User: The target is a bacterial transcriptional activator domain-containing protein from Streptomyces.

Target sequence: MRCDWTHFLQLVERALPAGPAGLPDLEEALSLVRGRPFGGAPLPWAEPYQQEMPTRIVDVAHTVATYRTASGPHQDLSAARRAVATGLDADQASELIYRDWCRLEHAAGNRQGLHTAITRVQPVNRELDCSLEAETEQLIKELLNDADRSAGRPL

Starting minibinder: SIEELERKIEEAIDRLKELYVRLKSGESKPSMEEFREATEKIASYIKEGGGEKGELFRFVLKKLREKRKFFSKRYLKVLVIYLRRV

A model of the two together, with the target as the first chain:
């Protein structure tokens, strides 16, 4: 258990300075935490003290999703989706990762997947009467406007 | 009575707010046990409601919404998920 977290940190420390060349190590790091609750099974009294692990996992997942969603030689939308899933396991309320999910589904031309991601981010806010972050609201607007022009050429 | 349980629930939620604010301010850091005690009090008061558990849980949601600015979204989600299973 603790060895996996140490290994995670070693991979991440090595991979982040390498940019996209670090993707294999970043993806291996995410595989070490996949299926394991490195924030713990979330107990309310432990959550305020366990912020470092979920924050680090979310940051790595976001980095991988960004590289794998971007057009170019590193694009792999299946890998982006796996990274998003790992990030959401670590923090089911992370609007950062929901934005990554929206971006990857938009890049895939998956209108249904985009609407699914938008729909899923809202229940957390509705139960607690919280607004989305301004960045999330702006992204959703932009992506839905682009989807309305869906017959347009790629820009 | 339901009103008595609601009052006790509100006191325990105010305690959670106090603990969370102390932790984030960097003053005297509260222990996990202090958070656990307050959380388990809320859970026990909801259980004491019997057939009125749903009403008490809605009361908990109402009070957490009123105080949402003092907590992170992640903490509130974890807390709500835990208390819903009571």
């Amino acid at each position: 258990m603790r060895c996996d977290w140490t290994h995670f940190l070693q991979l991440v420390e090595r991979a982040l300075p390498a940019g996209p060349a670090g993707l294999p190590d970043l993806e291996e790091a995410l595989s070490l935490v996949r299926g394991r609750p490195f924030g713990g099974a979330p107990l309310p009294w432990a959550e305020p003290y366990q912020q470092e692990m979920p924050t680090r996992i979310v940051d790595v997942a976001h980095t991988v999703a960004t590289y794998r969603t971007a057009s170019g030689p590193h694009q792999d939308l299946s890998a982006a989706r796996r990274a998003v899933a790992t990030g959401l396991d670590a923090d089911q309320a992370s609007e950062l990762i929901y934005r990554d999910w929206c971006r990857l589904e938009h890049a895939a031309g998956n209108r249904q997947g985009l609407h699914t991601a938008i729909t899923r981010v809202q229940p957390v806010n509705r139960e607690l009467d919280c607004s989305l972050e301004a960045e999330t609201e702006q992204l959703i607007k932009e992506l839905l406007n682009d989807a309305d022009r869906s017959a347009g050429r790629p820009l | 009575s339901i009103e008595e349980l609601e009052r006790k629930i509100e006191e325990a939620i105010d305690r959670l707010k106090e603990l969370y604010v102390r932790l984030k301010s960097g003053e005297s850091k509260p222990s996990m046990e202090e958070f656990r005690e307050a959380t388990e009090k809320i859970a026990s008061y909801i259980k004491e409601g019997g057939g009125e558990k749903g009403e008490l849980f809605r009361f908990v949601l109402k009070k957490l919404r009123e105080k949402r600015k003092f907590f992170s979204k992640r903490y509130l989600k974890v807390l709500v998920i835990y208390l819903r299973r009571v």

Model: Every structure and outcome here reflects how a prediction model sees the interface, and none comes from a laboratory measurement.

User: What does S31H/F35Y do? Binder S31 grazes target Y49, while F35 rests against target W45, P48 and Y49.

Model: Predicted binding is about the same. H31 still only brushes Y49, and Y35 keeps the same partners, suggesting that either aromatic ring suits this patch. The starting design remains the template.

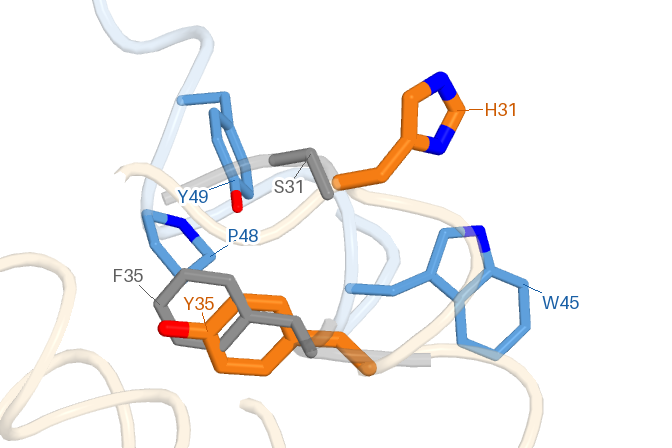
S31H/F35Y beside target W45, P48 and Y49, with old side chains in gray, new ones in orange and target residues in blue. Throughout, dashed lines are the polar contacts of just the one model drawn; a bond that most other predictions lack is treated as absent in the text.

User: How about I2S/A38P/R58S? None of these binder residues has a consistent contact with the target.

Model: The calculation shows no real preference, so the template stays. The replacements make no lasting contact either. Proline often disrupts a helix, but no net cost is apparent here.

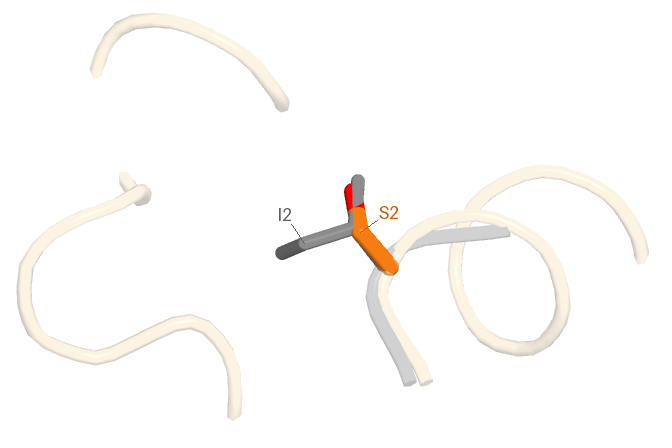
I2S, with the old binder overlaid on the new pose and no target residue near enough to draw.

User: And M32A/Y75F? Binder M32 lies against target A46 and Y49, and Y75 against target E47 and P48.

Model: This variant is expected to bind about as well as the template and is not adopted. Its placement on the target is uncertain, so the new contacts cannot be described reliably.

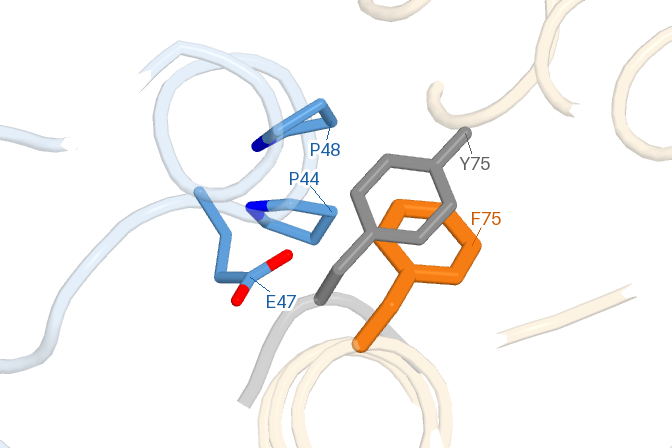
Y75F near target P44, E47 and P48.

User: M32Q/Y75I/K77E changes those positions again, along with binder K77, which touches target A93 and V124. What happens?

Model: Predicted binding hardly moves, and the template is unchanged. Q32 retains Y49, and I75 retains E47 and P48. E77 puts a negative charge near target D91, and binder R74 stops packing against that aspartate. The like charges look unfavorable, but the group shows no overall penalty.

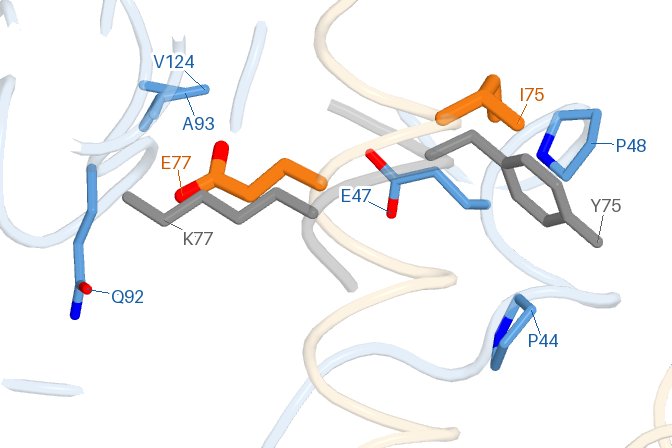
K77E and Y75I with target P44, E47, P48, Q92, A93 and V124.

User: What about K77L alone, replacing that lysine next to target A93 and V124?

Model: It is predicted to bind better, and it becomes the template. L77 sits against target Q92 and A93. The lysine had no salt bridge to give up, so an uncharged, helix-friendly leucine may be a better match for this largely nonpolar spot.

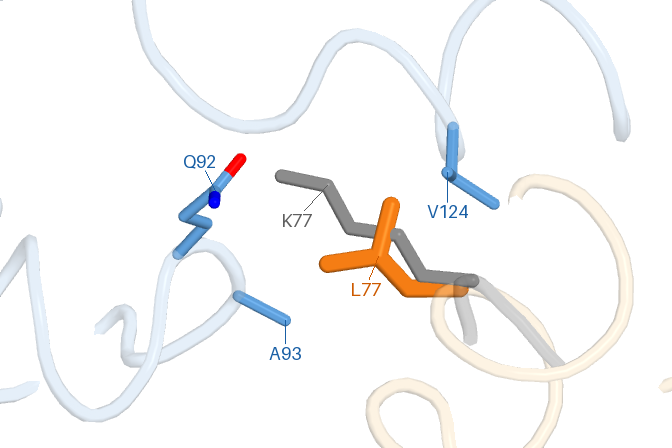
K77L with target Q92, A93 and V124.

User: Binder R36 leans on target W45. How does R36K compare?

Model: The calculation rates them about equally, so R36 stays. K36 also lies against W45, and binder K73 picks up a contact with target C130. Both side chains are long and positive, which plausibly lets either cover the tryptophan ring.

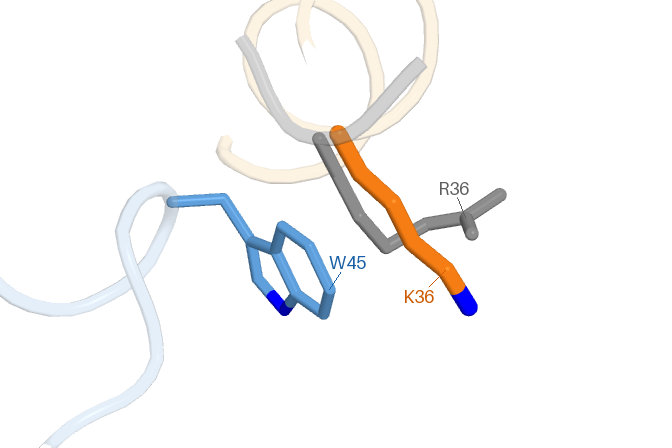
R36K beside target W45.

User: What follows from S31A/M32Q/R84Y? In the template, S31 skims target Y49, M32 touches target W45, A46 and Y49, and R84 forms a salt bridge with target E127.

Model: The variant is expected to be a weaker binder and is dropped. No dependable binding arrangement emerges. Tyrosine cannot supply the charge that paired with E127, which is a possible cause, but the effects of these substitutions cannot be separated.

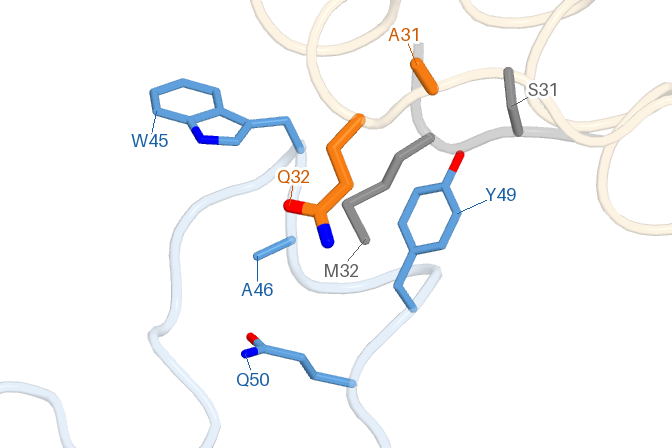
M32Q and S31A near target W45, A46, Y49 and Q50.

User: And M32P/I81R? M32 has those same neighbors, while binder I81 makes no regular contact with the target.

Model: Predicted binding is much stronger, making this the new template. P32 keeps the contact with Y49. R81 packs against target E127 and forms a salt bridge with it, while R84 loses its own. Binder R65 gains a salt bridge to target D129 and contact with C130, and K73 gains a hydrogen bond to the backbone of target A93. Binder R74 and Y75 lose packing against target D91 and E47, respectively.

Arginine may reach E127 better from position 81, and proline may steady the beginning of the binder's second helix. This variant alone cannot divide the credit.

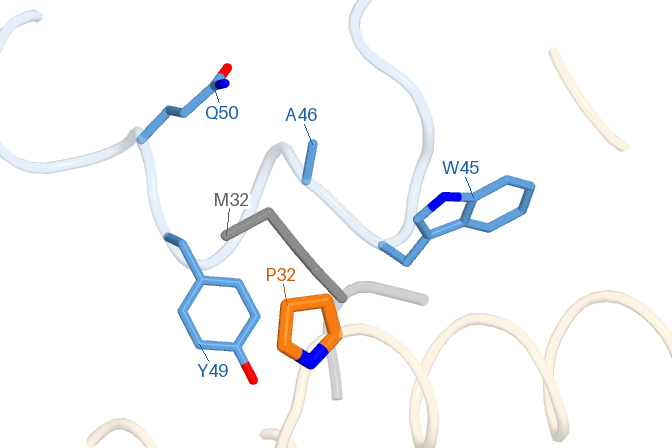
M32P with target W45, A46, Y49 and Q50.

User: How does L61I/K73P/R84W fare? Binder L61 is at the fringe of target E127 and L128, and R84 now just brushes E127. K73 packs against target A93 and L128, hydrogen-bonds to N125 and the A93 backbone, and forms a salt bridge with E95.

Model: It is strongly disfavored by the calculation and discarded. P73 only grazes A93 and L128, with the lysine's polar bonds gone. I61 stays marginal, and W84 finds no stable partner. Elsewhere, small packing gains come with the loss of binder L77's contact with target L128 and K24's hydrogen bond to target Q51. Losing the well-connected K73 is the likeliest explanation, though it is not isolated.

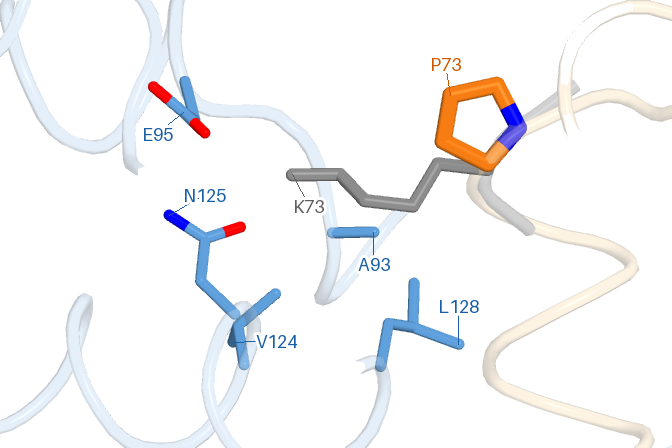
K73P with target A93, E95, V124, N125 and L128.

User: What does R36K do on the current template, where R36 still meets target W45?

Model: Again, predicted binding is essentially level, and the template is kept. Lysine preserves the W45 contact, reinforcing the idea that these residues are interchangeable here.

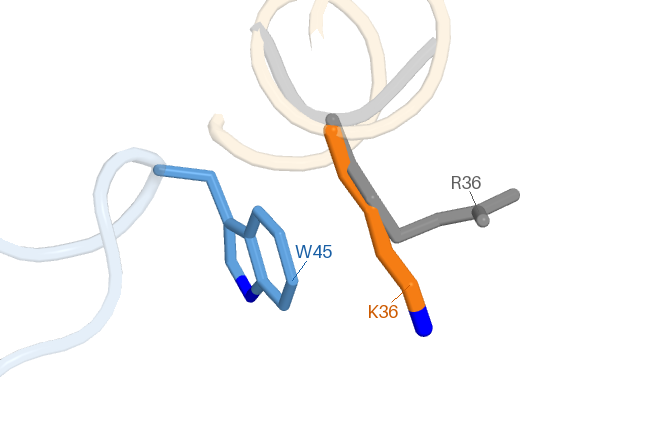
R36K next to target W45.

User: What about R81E? Binder R81 packs against target E127 and pairs with its charge.

Model: The variant is predicted to bind far worse, so R81 stays. E81 places a negative charge beside E127, presumably turning attraction into repulsion. The binder also loses R65's salt bridge to target D129 and the hydrogen bonds from K24 to target Q51 and K73 to target A93. R84 resumes its bridge to E127, but that and some extra packing apparently cannot compensate.

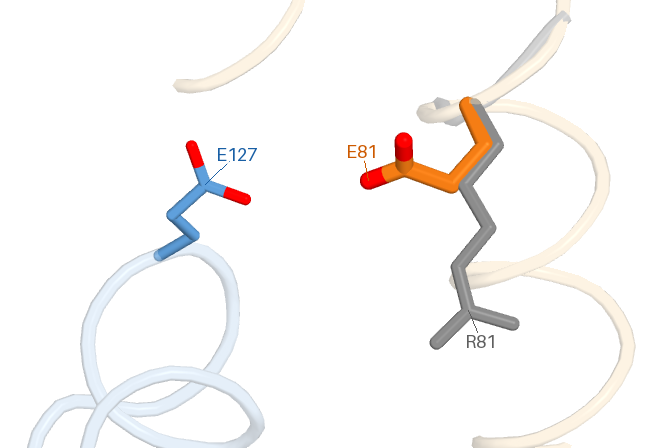
R81E near target E127, with the old binder superimposed on the new pose.

User: And K24F/R36K/L76R? Binder K24 hydrogen-bonds to target Q51 and the backbone of P48, R36 contacts target W45, and L76 contacts target L128.

Model: This is expected to be a stronger binder, and all its substitutions enter the template. F24 packs against Q51 in place of the hydrogen bonds, K36 keeps W45, and R76 keeps L128, probably through its hydrocarbon stem. Binder L61 now packs against L128 too, and R65 hydrogen-bonds to the backbone of target D129.

Since R36K alone made little difference, the gain probably comes from F24, R76 or both. The ring offers a broad packing surface, while the arginine adds positive charge near an acidic stretch of the target.

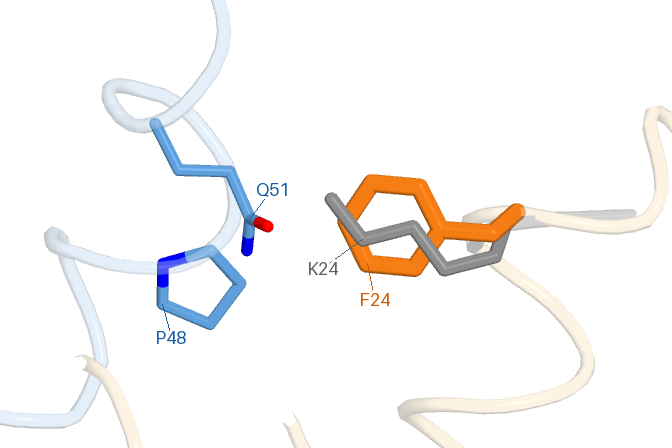
K24F with target P48 and Q51.

User: What happens with K36R/R65F? K36 rests on target W45. Binder R65 touches target C130 and holds D129 through a salt bridge and a backbone hydrogen bond.

Model: Predicted binding is roughly unchanged, and the template stands. R36 covers W45, while F65 keeps C130 but cannot make the bonds to D129. Those bonds therefore seem dispensable, perhaps because the ring's packing offsets their loss.

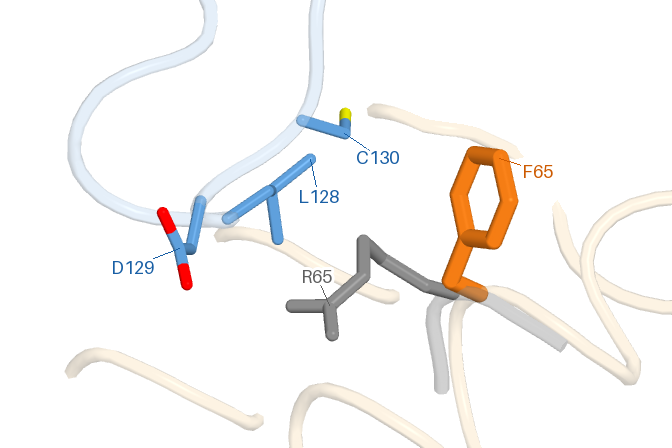
R65F with target L128, D129 and C130.

User: How about P32K/R76L? Binder P32 sits against target Y49, and R76 against target L128.

Model: The calculation disfavors it, so P32 and R76 remain. Both replacements keep the same partners. Binder R68 gains contact with target C130, while R65 loses its hydrogen bond to the D129 backbone. These small shifts explain little. Proline's rigidity or arginine's charge could matter, but neither is tested separately.

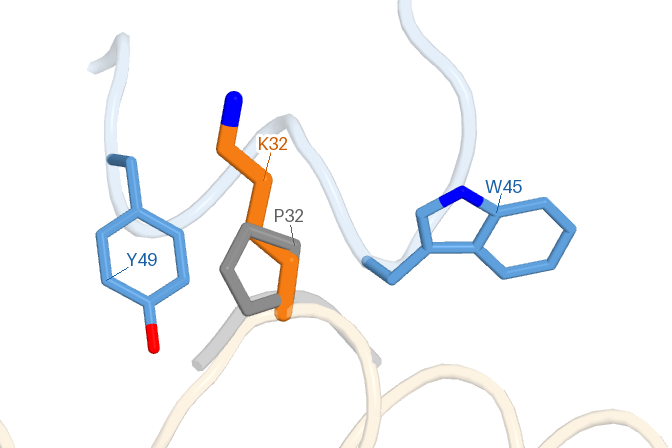
P32K near target W45 and Y49.

User: What does R81A do, given R81's packing and salt bridge with target E127?

Model: Predicted binding is weaker, and the substitution is not kept. A81 has no sustained target contact. Binder F24 also loses target Q51, and K73 loses its hydrogen bond to target A93. Alanine introduces no repelling charge, so the arginine itself appears to contribute, consistent with the larger penalty for glutamate on the earlier template.

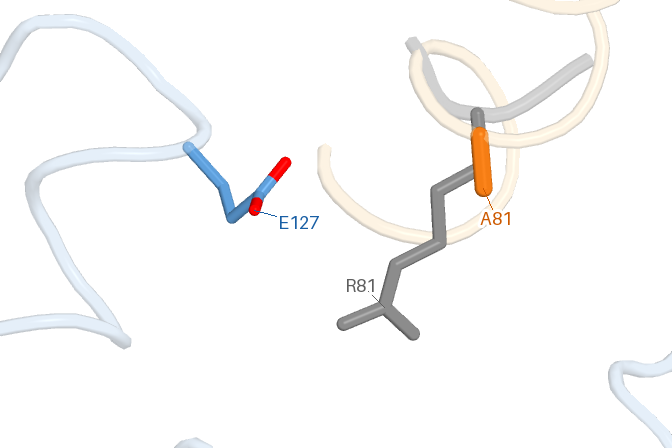
R81A beside target E127.

User: And R76V/L77I/L79I? Binder R76 contacts target L128, L77 now contacts target E127 and L128, and L79 contacts target P44.

Model: This variant is predicted to bind worse and is set aside. V76 and I77 both touch L128, and I79 keeps P44, but position 77 loses E127. Binder R65 trades its backbone hydrogen bond from target D129 to L128 and leaves C130, while Y82 leaves target L43. Binder S72 and Y75 gain contacts with target Q51 and E47, respectively.

Valine and isoleucine branch close to the backbone and generally suit helices less well than arginine and leucine. That, or the lost charge at 76, may account for the result.

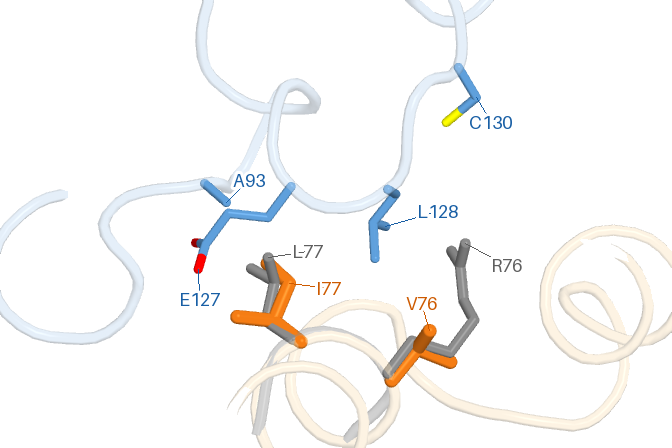
L77I and R76V with target A93, E127, L128 and C130.

User: Which design comes out best overall?

Model: The template carrying K24F/M32P/R36K/L76R/K77L/I81R. It is predicted to bind far better than the starting design, and its interface is modelled with confidence.

Final sequence: SIEELERKIEEAIDRLKELYVRLFSGESKPSPEEFKEATEKIASYIKEGGGEKGELFRFVLKKLREKRKFFSKRYRLVLVRYLRRV

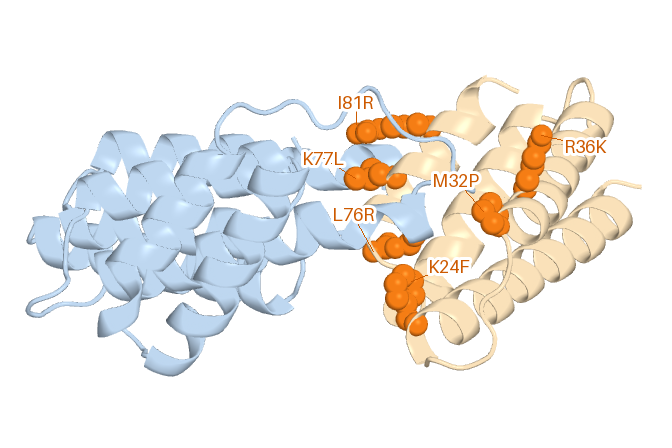
The whole final complex, with the target in pale blue, the binder in pale orange and side chains that differ from the start as orange spheres.

User: What does this target want from a binder?

Model: The predictions favor nonpolar packing combined with well-placed positive charges. Target P44, W45, P48 and Y49 form a ring-rich patch covered by binder Y20, L23, P32, F35, T39, Y75, V78, L79 and Y82, although several of these are never varied. Tyrosine is tolerated at binder position 35, and either lysine or arginine serves at 36.

Around target L128, the favored design uses L61, L77, V80 and the stem of R76, with leucine preferred over lysine at 77. The best-supported charge requirement is arginine at binder position 81, facing target E127. Binder K73 and R74 pair with target E95 and E47, though K73 is changed only in a group and R74 never. The bonds from R65 to target D129 appear optional. F24, P32 and R76 belong to favored combinations, without individual proof.

The calculations argue against glutamate or alanine at 81. More tentatively, they discourage proline at 73, aromatic residues at 84, and putting valine and isoleucine together at 76, 77 and 79.